# Shaping a nanobody interface against a DUF2249 domain

The starting design is a 119-residue nanobody that lies against a largely helical face of its target, a DUF2249 domain-containing protein from Deinococci. All structures and binding effects described here are computed, and none comes from experiment.

Target sequence: MGSRFLDNRGLEPPDPMIRTLEALEGMAPGEVLVIHNDRVPVYLLPQLADAGAEYQVEELPDGSARVRITKGA

Starting design: QVKLEESGGGLVQAGRSLRLSCAASEHTFSLYMMGWFRQAPGKERESVAVINRDGDFTSYADSVKGRFTISRDNAKKTLYLQMNSLKPEDTAVYYCAAIGLSPGLRRSWGQGTQVTVSS

Structure prediction before any mutation:
Amino acid sequence: MGSRFLDNRGLEPPDPMIRTLEALEGMAPGEVLVIHNDRVPVYLLPQLADAGAEYQVEELPDGSARVRITKGA
Amino acid sequence: QVKLEESGGGLVQAGRSLRLSCAASEHTFSLYMMGWFRQAPGKERESVAVINRDGDFTSYADSVKGRFTISRDNAKKTLYLQMNSLKPEDTAVYYCAAIGLSPGLRRSWGQGTQVTVSS
Repeated sequence: MGSRFLDNRGLEPPDPMIRTLEALEGMAPGEVLVIHNDRVPVYLLPQLADAGAEYQVEELPDGSARVRITKGA
Repeated sequence: QVKLEESGGGLVQAGRSLRLSCAASEHTFSLYMMGWFRQAPGKERESVAVINRDGDFTSYADSVKGRFTISRDNAKKTLYLQMNSLKPEDTAVYYCAAIGLSPGLRRSWGQGTQVTVSS
């Protein structure tokens, strides 16, 4: 039921991806992680799919992005 | 537990190259995204590069982009870091690690391999 938030803005690659994937490994199936990145993390998304996670991307007017990630089974 | 052993470090002159290796003992190596990390004296450990399971996606820290290349050979359970055009600021102990470990596995840091770049 709970959700977590991870602010990746201001971090250089590859740290946003590493932090996101490690946070997901510590989560139970069905739990939600929301990340806020400087831009749409186009290279992260295939990794999430490979990990069995589902995601929804919201691109914000300032060019940043929020991604809601649901941990898979 | 995944056991990883780094090698290939040494003392080199600026502008030269080194190739680091990271040997895994576990057959599950091919299931993990992998990364290289480094820690210079008095500094926090920082990420250098990552590579996905199949090797078709890589990402690099800005400070090494264009000079370092991460690669892997899943058949040999080995991760590599080709370091070209080395600079004194690349001096550090280099570590490899699996990224996004499943709940039953814990990432542990080995001794690493020392890279020292003289000017």

Residues are numbered sequentially along each chain, not by an antibody scheme. Binder M33 in CDR1, framework F37, V50 and F57 in CDR2, and I99 in CDR3 cover a mostly nonpolar patch formed by target P14, M17, I18, L21, Y43 and Q47. Around it, binder R53 and R107 form salt bridges with target D50 and E22, respectively. Binder S47 hydrogen-bonds to target D15, while binder D62 lies near the similarly charged target E12.

Each candidate is made from, and compared with, the best design so far, called the baseline.

## 1. R53Y

Predicted affinity falls with R53Y in CDR2. The arginine pairs with target D50, a charge interaction that tyrosine cannot supply. Its loss is a plausible cause, although the candidate cannot be placed reliably on the target.

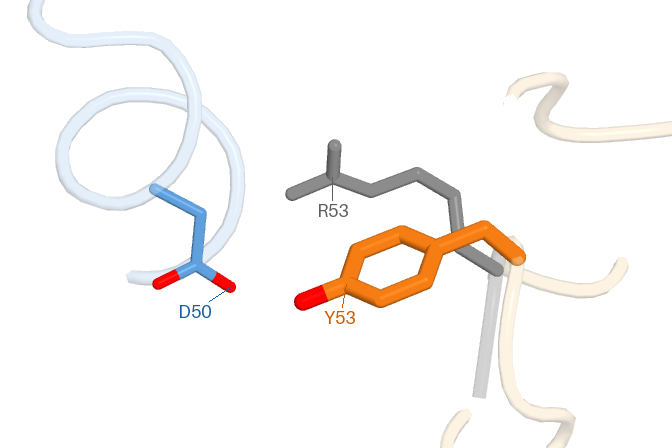
R53Y beside target D50, with the old side chain in gray, the new one in orange and target residues in blue. Dashes in these pictures mark polar contacts in a single prediction; the text follows the consensus of the predictions, so the two can differ.

## 2. F57R

With F57R, the modelled interface deteriorates. The CDR2 phenylalanine rests against target M17 and Y43, whereas the candidate has no well-defined binding position. A flexible, charged side chain probably suits this methionine and aromatic surface less well than a ring.

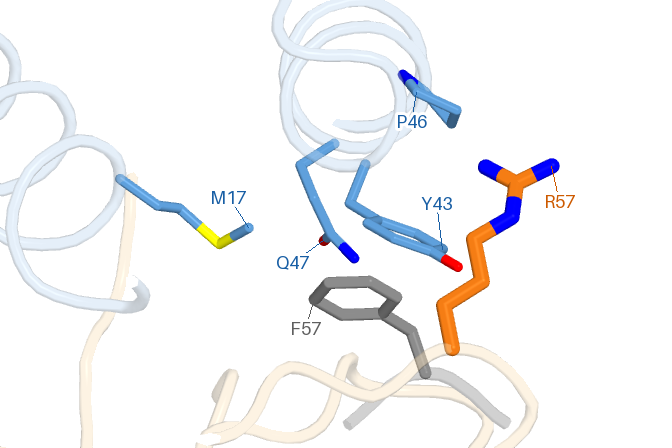
F57R with target M17, Y43, P46 and Q47.

## 3. R107S

The CDR3 mutation R107S lowers predicted affinity. The arginine lies against target E22 and forms a salt bridge with it. Serine has neither the reach nor the charge, which may explain why the binder's placement becomes uncertain.

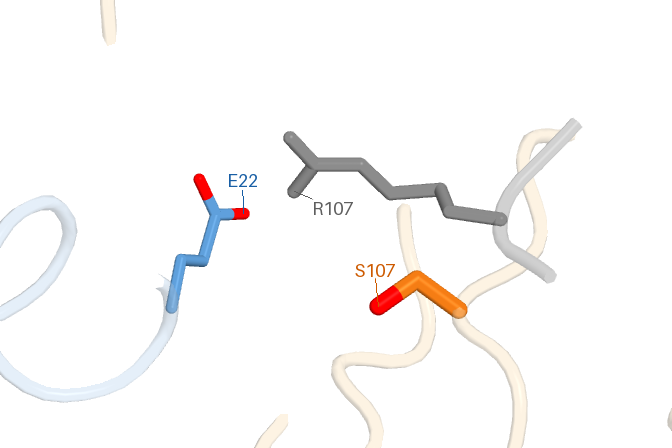
R107S near target E22, with the candidate laid onto the baseline's pose.

## 4. R53F

R53F also makes predicted affinity fall. Phenylalanine cannot replace the salt bridge to target D50, and no dependable binding arrangement emerges. Together with R53Y, this suggests that an aromatic ring is a poor match for this polar edge.

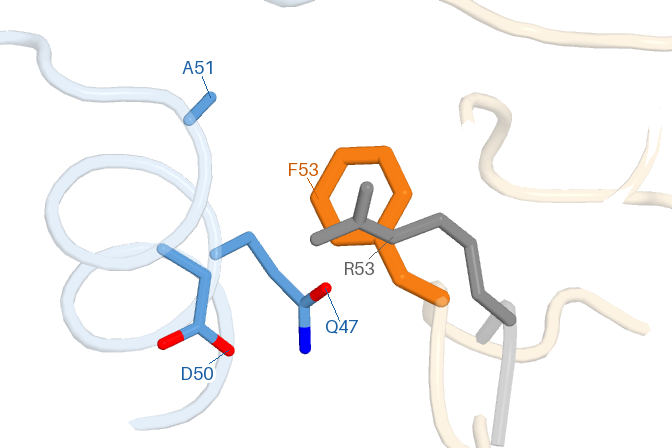
R53F with target Q47, D50 and A51.

## 5. V50I

The modelled interface improves with V50I, and this candidate replaces the starting design as the baseline. Valine in this CDR2 position touches target P14 and I18; isoleucine keeps both and also reaches M17. The extra carbon appears to fill out the nonpolar packing while preserving a branched shape.

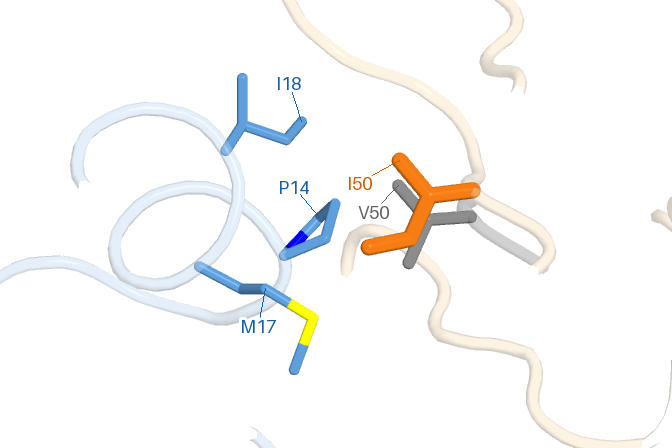
V50I against target P14, M17 and I18.

## 6. M33L/N52V/F57Y/I99F

Predicted affinity rises with M33L/N52V/F57Y/I99F, and all of these mutations are carried forward. Binder L33 keeps the methionine's contact with target L21 but gives up M17 and Q47. Binder V52 settles against target Q47, which the asparagine only grazed, and binder Y57 preserves the contacts with target M17 and Y43. In CDR3, where I99 meets only target L21 in the baseline, F99 spans I18, L21 and E22.

Elsewhere, binder R53 gains packing against target Q47, while binder I50 loses target I18. Broader coverage by the phenylalanine may help, but the gain belongs to the set as a whole.

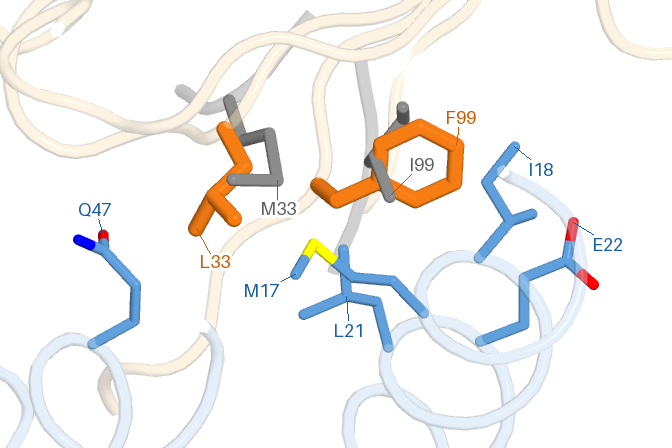
M33L and I99F with target M17, I18, L21, E22 and Q47.

## 7. L31R/R53Q/R106K

L31R/R53Q/R106K improves the modelled interface and becomes the baseline. Binder position 31 in CDR1 has no lasting target contact before or after, and K106 in CDR3 loses the arginine's faint touch on target E25. Binder Q53 keeps a hydrogen bond to the side chain of target Q47. It gives up the arginine's packing on that residue, the bond to its backbone and the salt bridge with target D50.

Other contacts rearrange. Binder I50 regains target I18, the backbone of binder G100 hydrogen-bonds to target E25, and binder P103 moves from target A73 to A51. Binder V52 and L101 lose their packing against target Q47 and L48, respectively. The new seating may outweigh the lost salt bridge, though this candidate alone cannot separate the mutations.

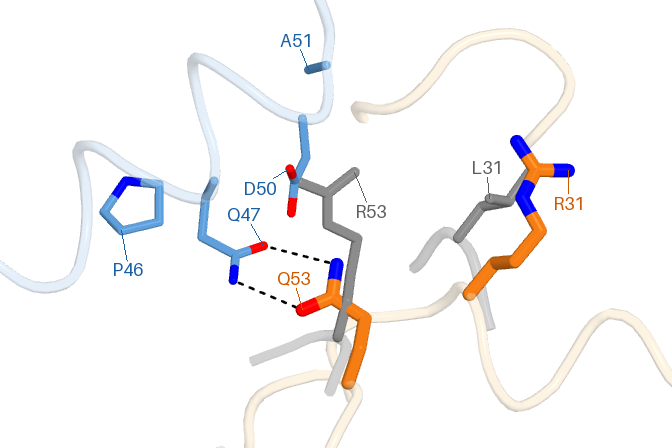
R53Q and L31R, with target P46, Q47, D50 and A51.

## 8. L105V

Predicted affinity falls sharply with L105V. Neither side chain at this CDR3 position holds a target contact, and the only loss is between binder P103 and target A51. The contacts do not explain so large an effect; a change in loop shape is one possibility.

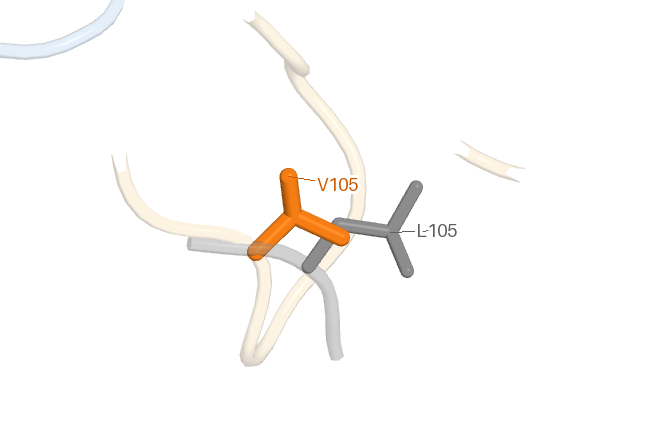
L105V, with no target residue close enough to be drawn.

## 9. S59G/L101M/P103G/R107Q

With S59G/L101M/P103G/R107Q, the modelled interface deteriorates severely. In the baseline, binder S59 touches target P14, binder L101 sits among target L24, Q47 and A51, and binder P103 also meets A51. Binder R107 forms salt bridges with target E22 and E25. The candidate has no reliable placement. Lost charge pairing and the flexibility of the glycines could both contribute.

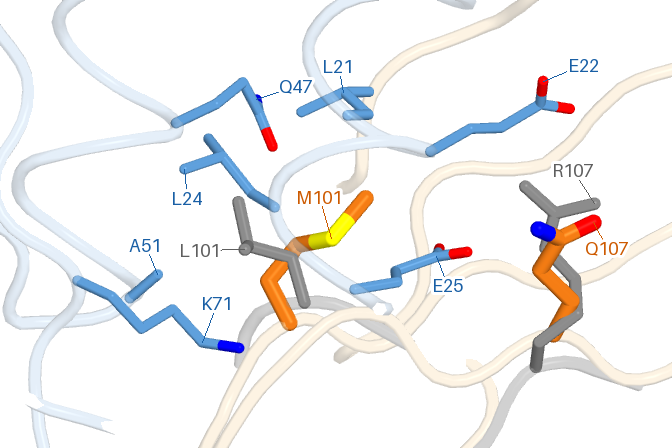
L101M and R107Q laid onto the baseline's pose, with target residues including E22, L24, E25, Q47 and A51.

## 10. V52Q/L101M/S102N

V52Q/L101M/S102N brings a large fall in predicted affinity. Where valine only brushes target Q47, binder Q52 hydrogen-bonds to the backbone of target Y43. Binder M101 keeps target A51 but trades L24 and Q47 for L21, and binder N102, like the serine, only skims target D50 and A51.

Binder L33, G100 and P103 lose their contacts with target L21, E25 and A51, respectively. The new hydrogen bond apparently cannot make up for this wider disturbance.

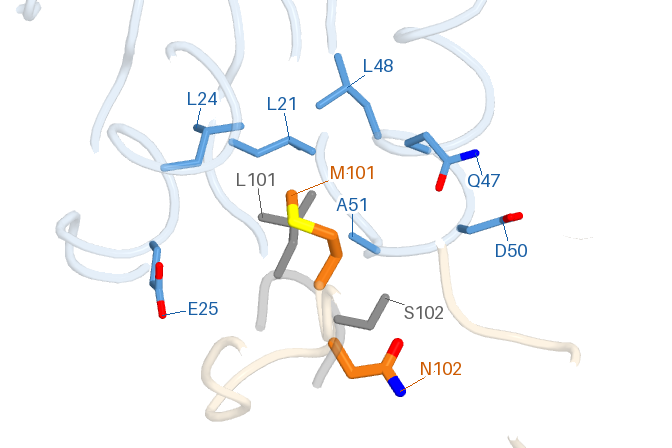
L101M and S102N with target residues including L21, L24, Q47, D50 and A51.

## 11. I50V/V52Y/S102F

Predicted affinity falls steeply for I50V/V52Y/S102F. The candidate shortens the isoleucine that covers target P14, M17 and I18, and puts large rings where small residues lightly touch target Q47, D50 and A51. Crowding may compound the loss of packing, but the binding position is too uncertain to tell.

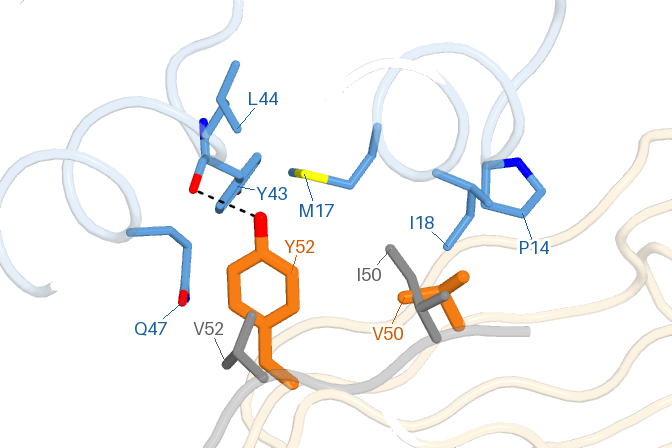
I50V and V52Y with target P14, M17, I18, Y43, L44 and Q47.

## 12. P103L

The modelled interface deteriorates greatly with P103L. Proline rests on target A51, whereas leucine finds no stable partner. The backbone hydrogen bond from binder G100 to target E25 disappears, and one from binder R107 appears instead. Proline's rigid ring probably supports a CDR3 shape that a larger, more flexible residue cannot maintain.

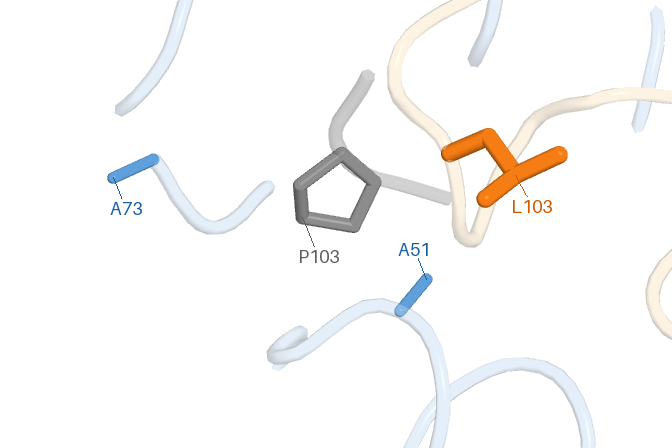
P103L with target A51 and A73.

## 13. D54N

D54N in CDR2 lowers predicted affinity. The mutation removes a negative charge with little change in size, and neither residue makes a persistent target contact. The contacts offer no explanation.

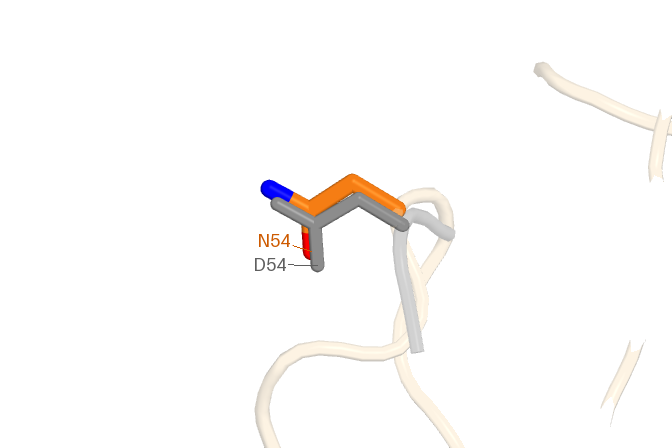
D54N, with no target residue near enough to show.

## 14. L33F/G100A/L101Y

For L33F/G100A/L101Y, predicted affinity falls far below the baseline. Each mutation enlarges an interface residue: binder L33 lies against target L21 and Q47, binder G100 bonds through its backbone to target E25, and binder L101 meets target L24, Q47 and A51. The candidate takes up no clear position, perhaps because this region has little room for added bulk.

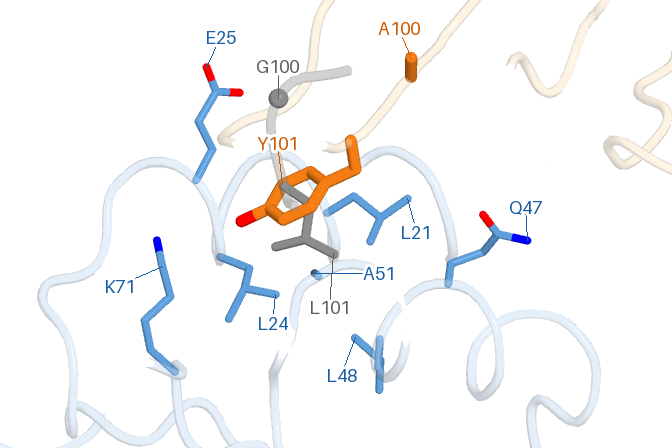
L101Y and G100A with target residues including L21, L24, E25, Q47 and A51.

## 15. Q53R

Restoring arginine through Q53R makes the modelled interface deteriorate sharply. Glutamine simply hydrogen-bonds to target Q47, while arginine adds backbone-mediated bonds there, along with packing and a salt bridge at target D50. Binder V52 and F99 also gain packing against target Q47 and E22, respectively.

However, binder I50 loses target I18, binder G100 loses its bond to target E25, and binder P103 moves from target A51 back to A73. This reverses much of the rearrangement in candidate 7 and isolates glutamine as the preferred residue in this background. Arginine may gain its local contacts at the expense of the overall fit.

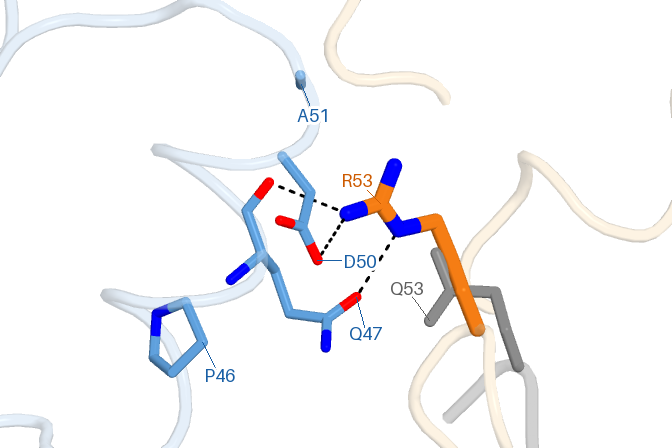
Q53R with target P46, Q47, D50 and A51.

## 16. I50R/Q53T/S59Y/R107H

Predicted affinity falls heavily with I50R/Q53T/S59Y/R107H. A charge replaces the isoleucine facing target P14, M17 and I18, the partner of target Q47 is shortened, and a ring replaces the serine beside target P14. Histidine, mostly neutral, is also an unlikely substitute for arginine at target E22 and E25. Any of these could underlie the lack of a trustworthy pose.

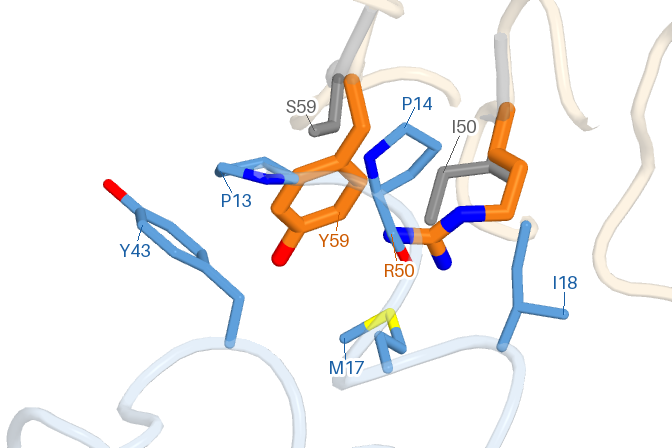
I50R and S59Y laid onto the baseline's pose, with target P13, P14, M17, I18 and Y43.

## 17. I50V/Q53R/L101V/R107I

With I50V/Q53R/L101V/R107I, the modelled interface deteriorates greatly, and the binder shifts on the target. Binder V50 retains only target P14, and binder R53 exchanges the hydrogen bond to target Q47 for a salt bridge with D50. Binder V101 leaves target L24, Q47 and A51 for D50. Binder I107 touches target L21, E22 and E25 and bonds to E25 through its backbone, but cannot form the salt bridges.

Binder L33 moves from target L21 to M17, binder V52 reaches target Y43, and binder S59 bonds to the backbone of target P13. Binder G100 and P103 lose target E25 and A51. The new contacts seem a poor exchange for those surrendered.

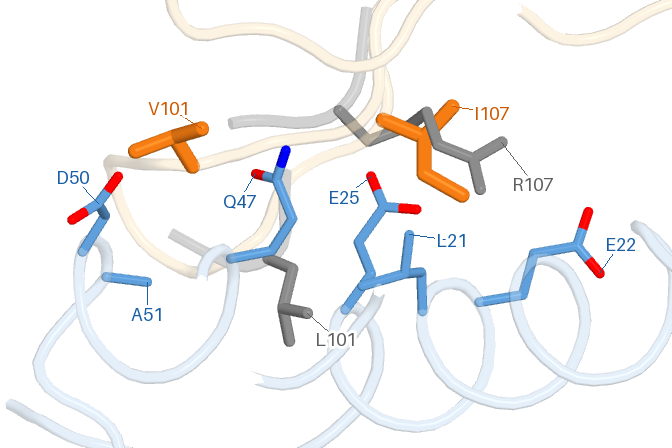
L101V and R107I with target L21, E22, E25, Q47, D50 and A51, the old binder laid onto the new pose.

## 18. I50V/V52S/Q53R/K106R

I50V/V52S/Q53R/K106R causes a steep fall in predicted affinity. In the baseline, binder V52 only grazes target Q47 and binder K106 has no steady partner, while binder I50 and Q53 engage the nonpolar patch and target Q47. Reversing those last two residues is a plausible cause, given candidates 5 and 15, but the new contacts cannot be determined with confidence.

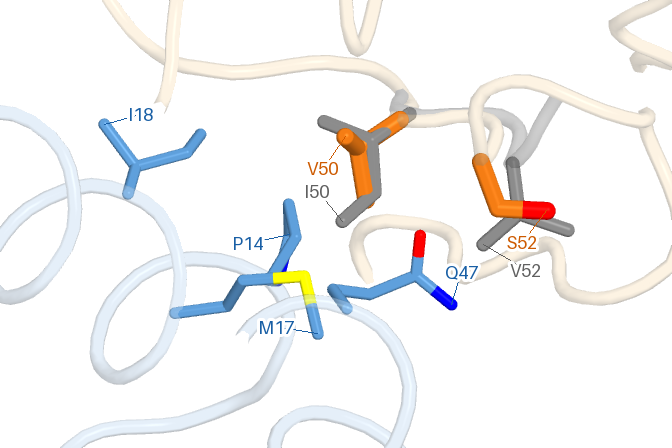
I50V and V52S with target P14, M17, I18 and Q47.

## The final design and what the target favors

The best design is candidate 7, which carries L31R/M33L/V50I/N52V/R53Q/F57Y/I99F/R106K relative to the start. Its interface is confidently modelled, and its predicted affinity is far higher than that of the starting design.

Final design: QVKLEESGGGLVQAGRSLRLSCAASEHTFSRYLMGWFRQAPGKERESVAIIVQDGDYTSYADSVKGRFTISRDNAKKTLYLQMNSLKPEDTAVYYCAAFGLSPGLKRSWGQGTQVTVSS

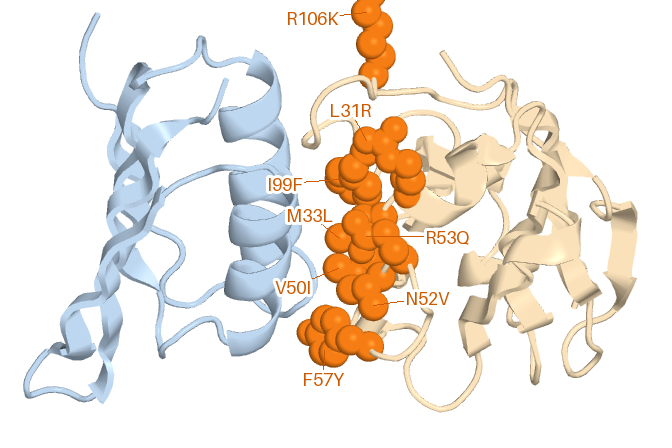
The final complex, with the target in pale blue, the binder in pale orange and side chains that differ from the start as orange spheres.

The predictions favor a nonpolar center over target P14, M17, I18 and L21, supplied by binder L33, F37, I50 and F99, with isoleucine preferred to valine at position 50. Beside it, they favor an aromatic residue at binder position 57 against target Y43. At the polar edges, they favor binder Q53 hydrogen-bonding to target Q47 and the long, positive binder R107 pairing with target E22 and E25.

In CDR3, the favored arrangement bonds the G100 backbone to target E25, seats binder L101 among target L24, Q47 and A51, and rests binder P103 on A51. Single mutations support the choices at binder positions 50, 53, 103 and 107, whereas positions 33, 52, 99, 100 and 101 change only in combinations and are less certain.

The predictions discourage arginine at binder position 57, aromatic rings at 53, loss of charge at 107, and replacement of P103. They also favor keeping binder D54 and L105, although neither steadily touches the target. Finally, they argue against adding a local contact, even a salt bridge to target D50, when it disturbs the central packing and the seating of CDR3.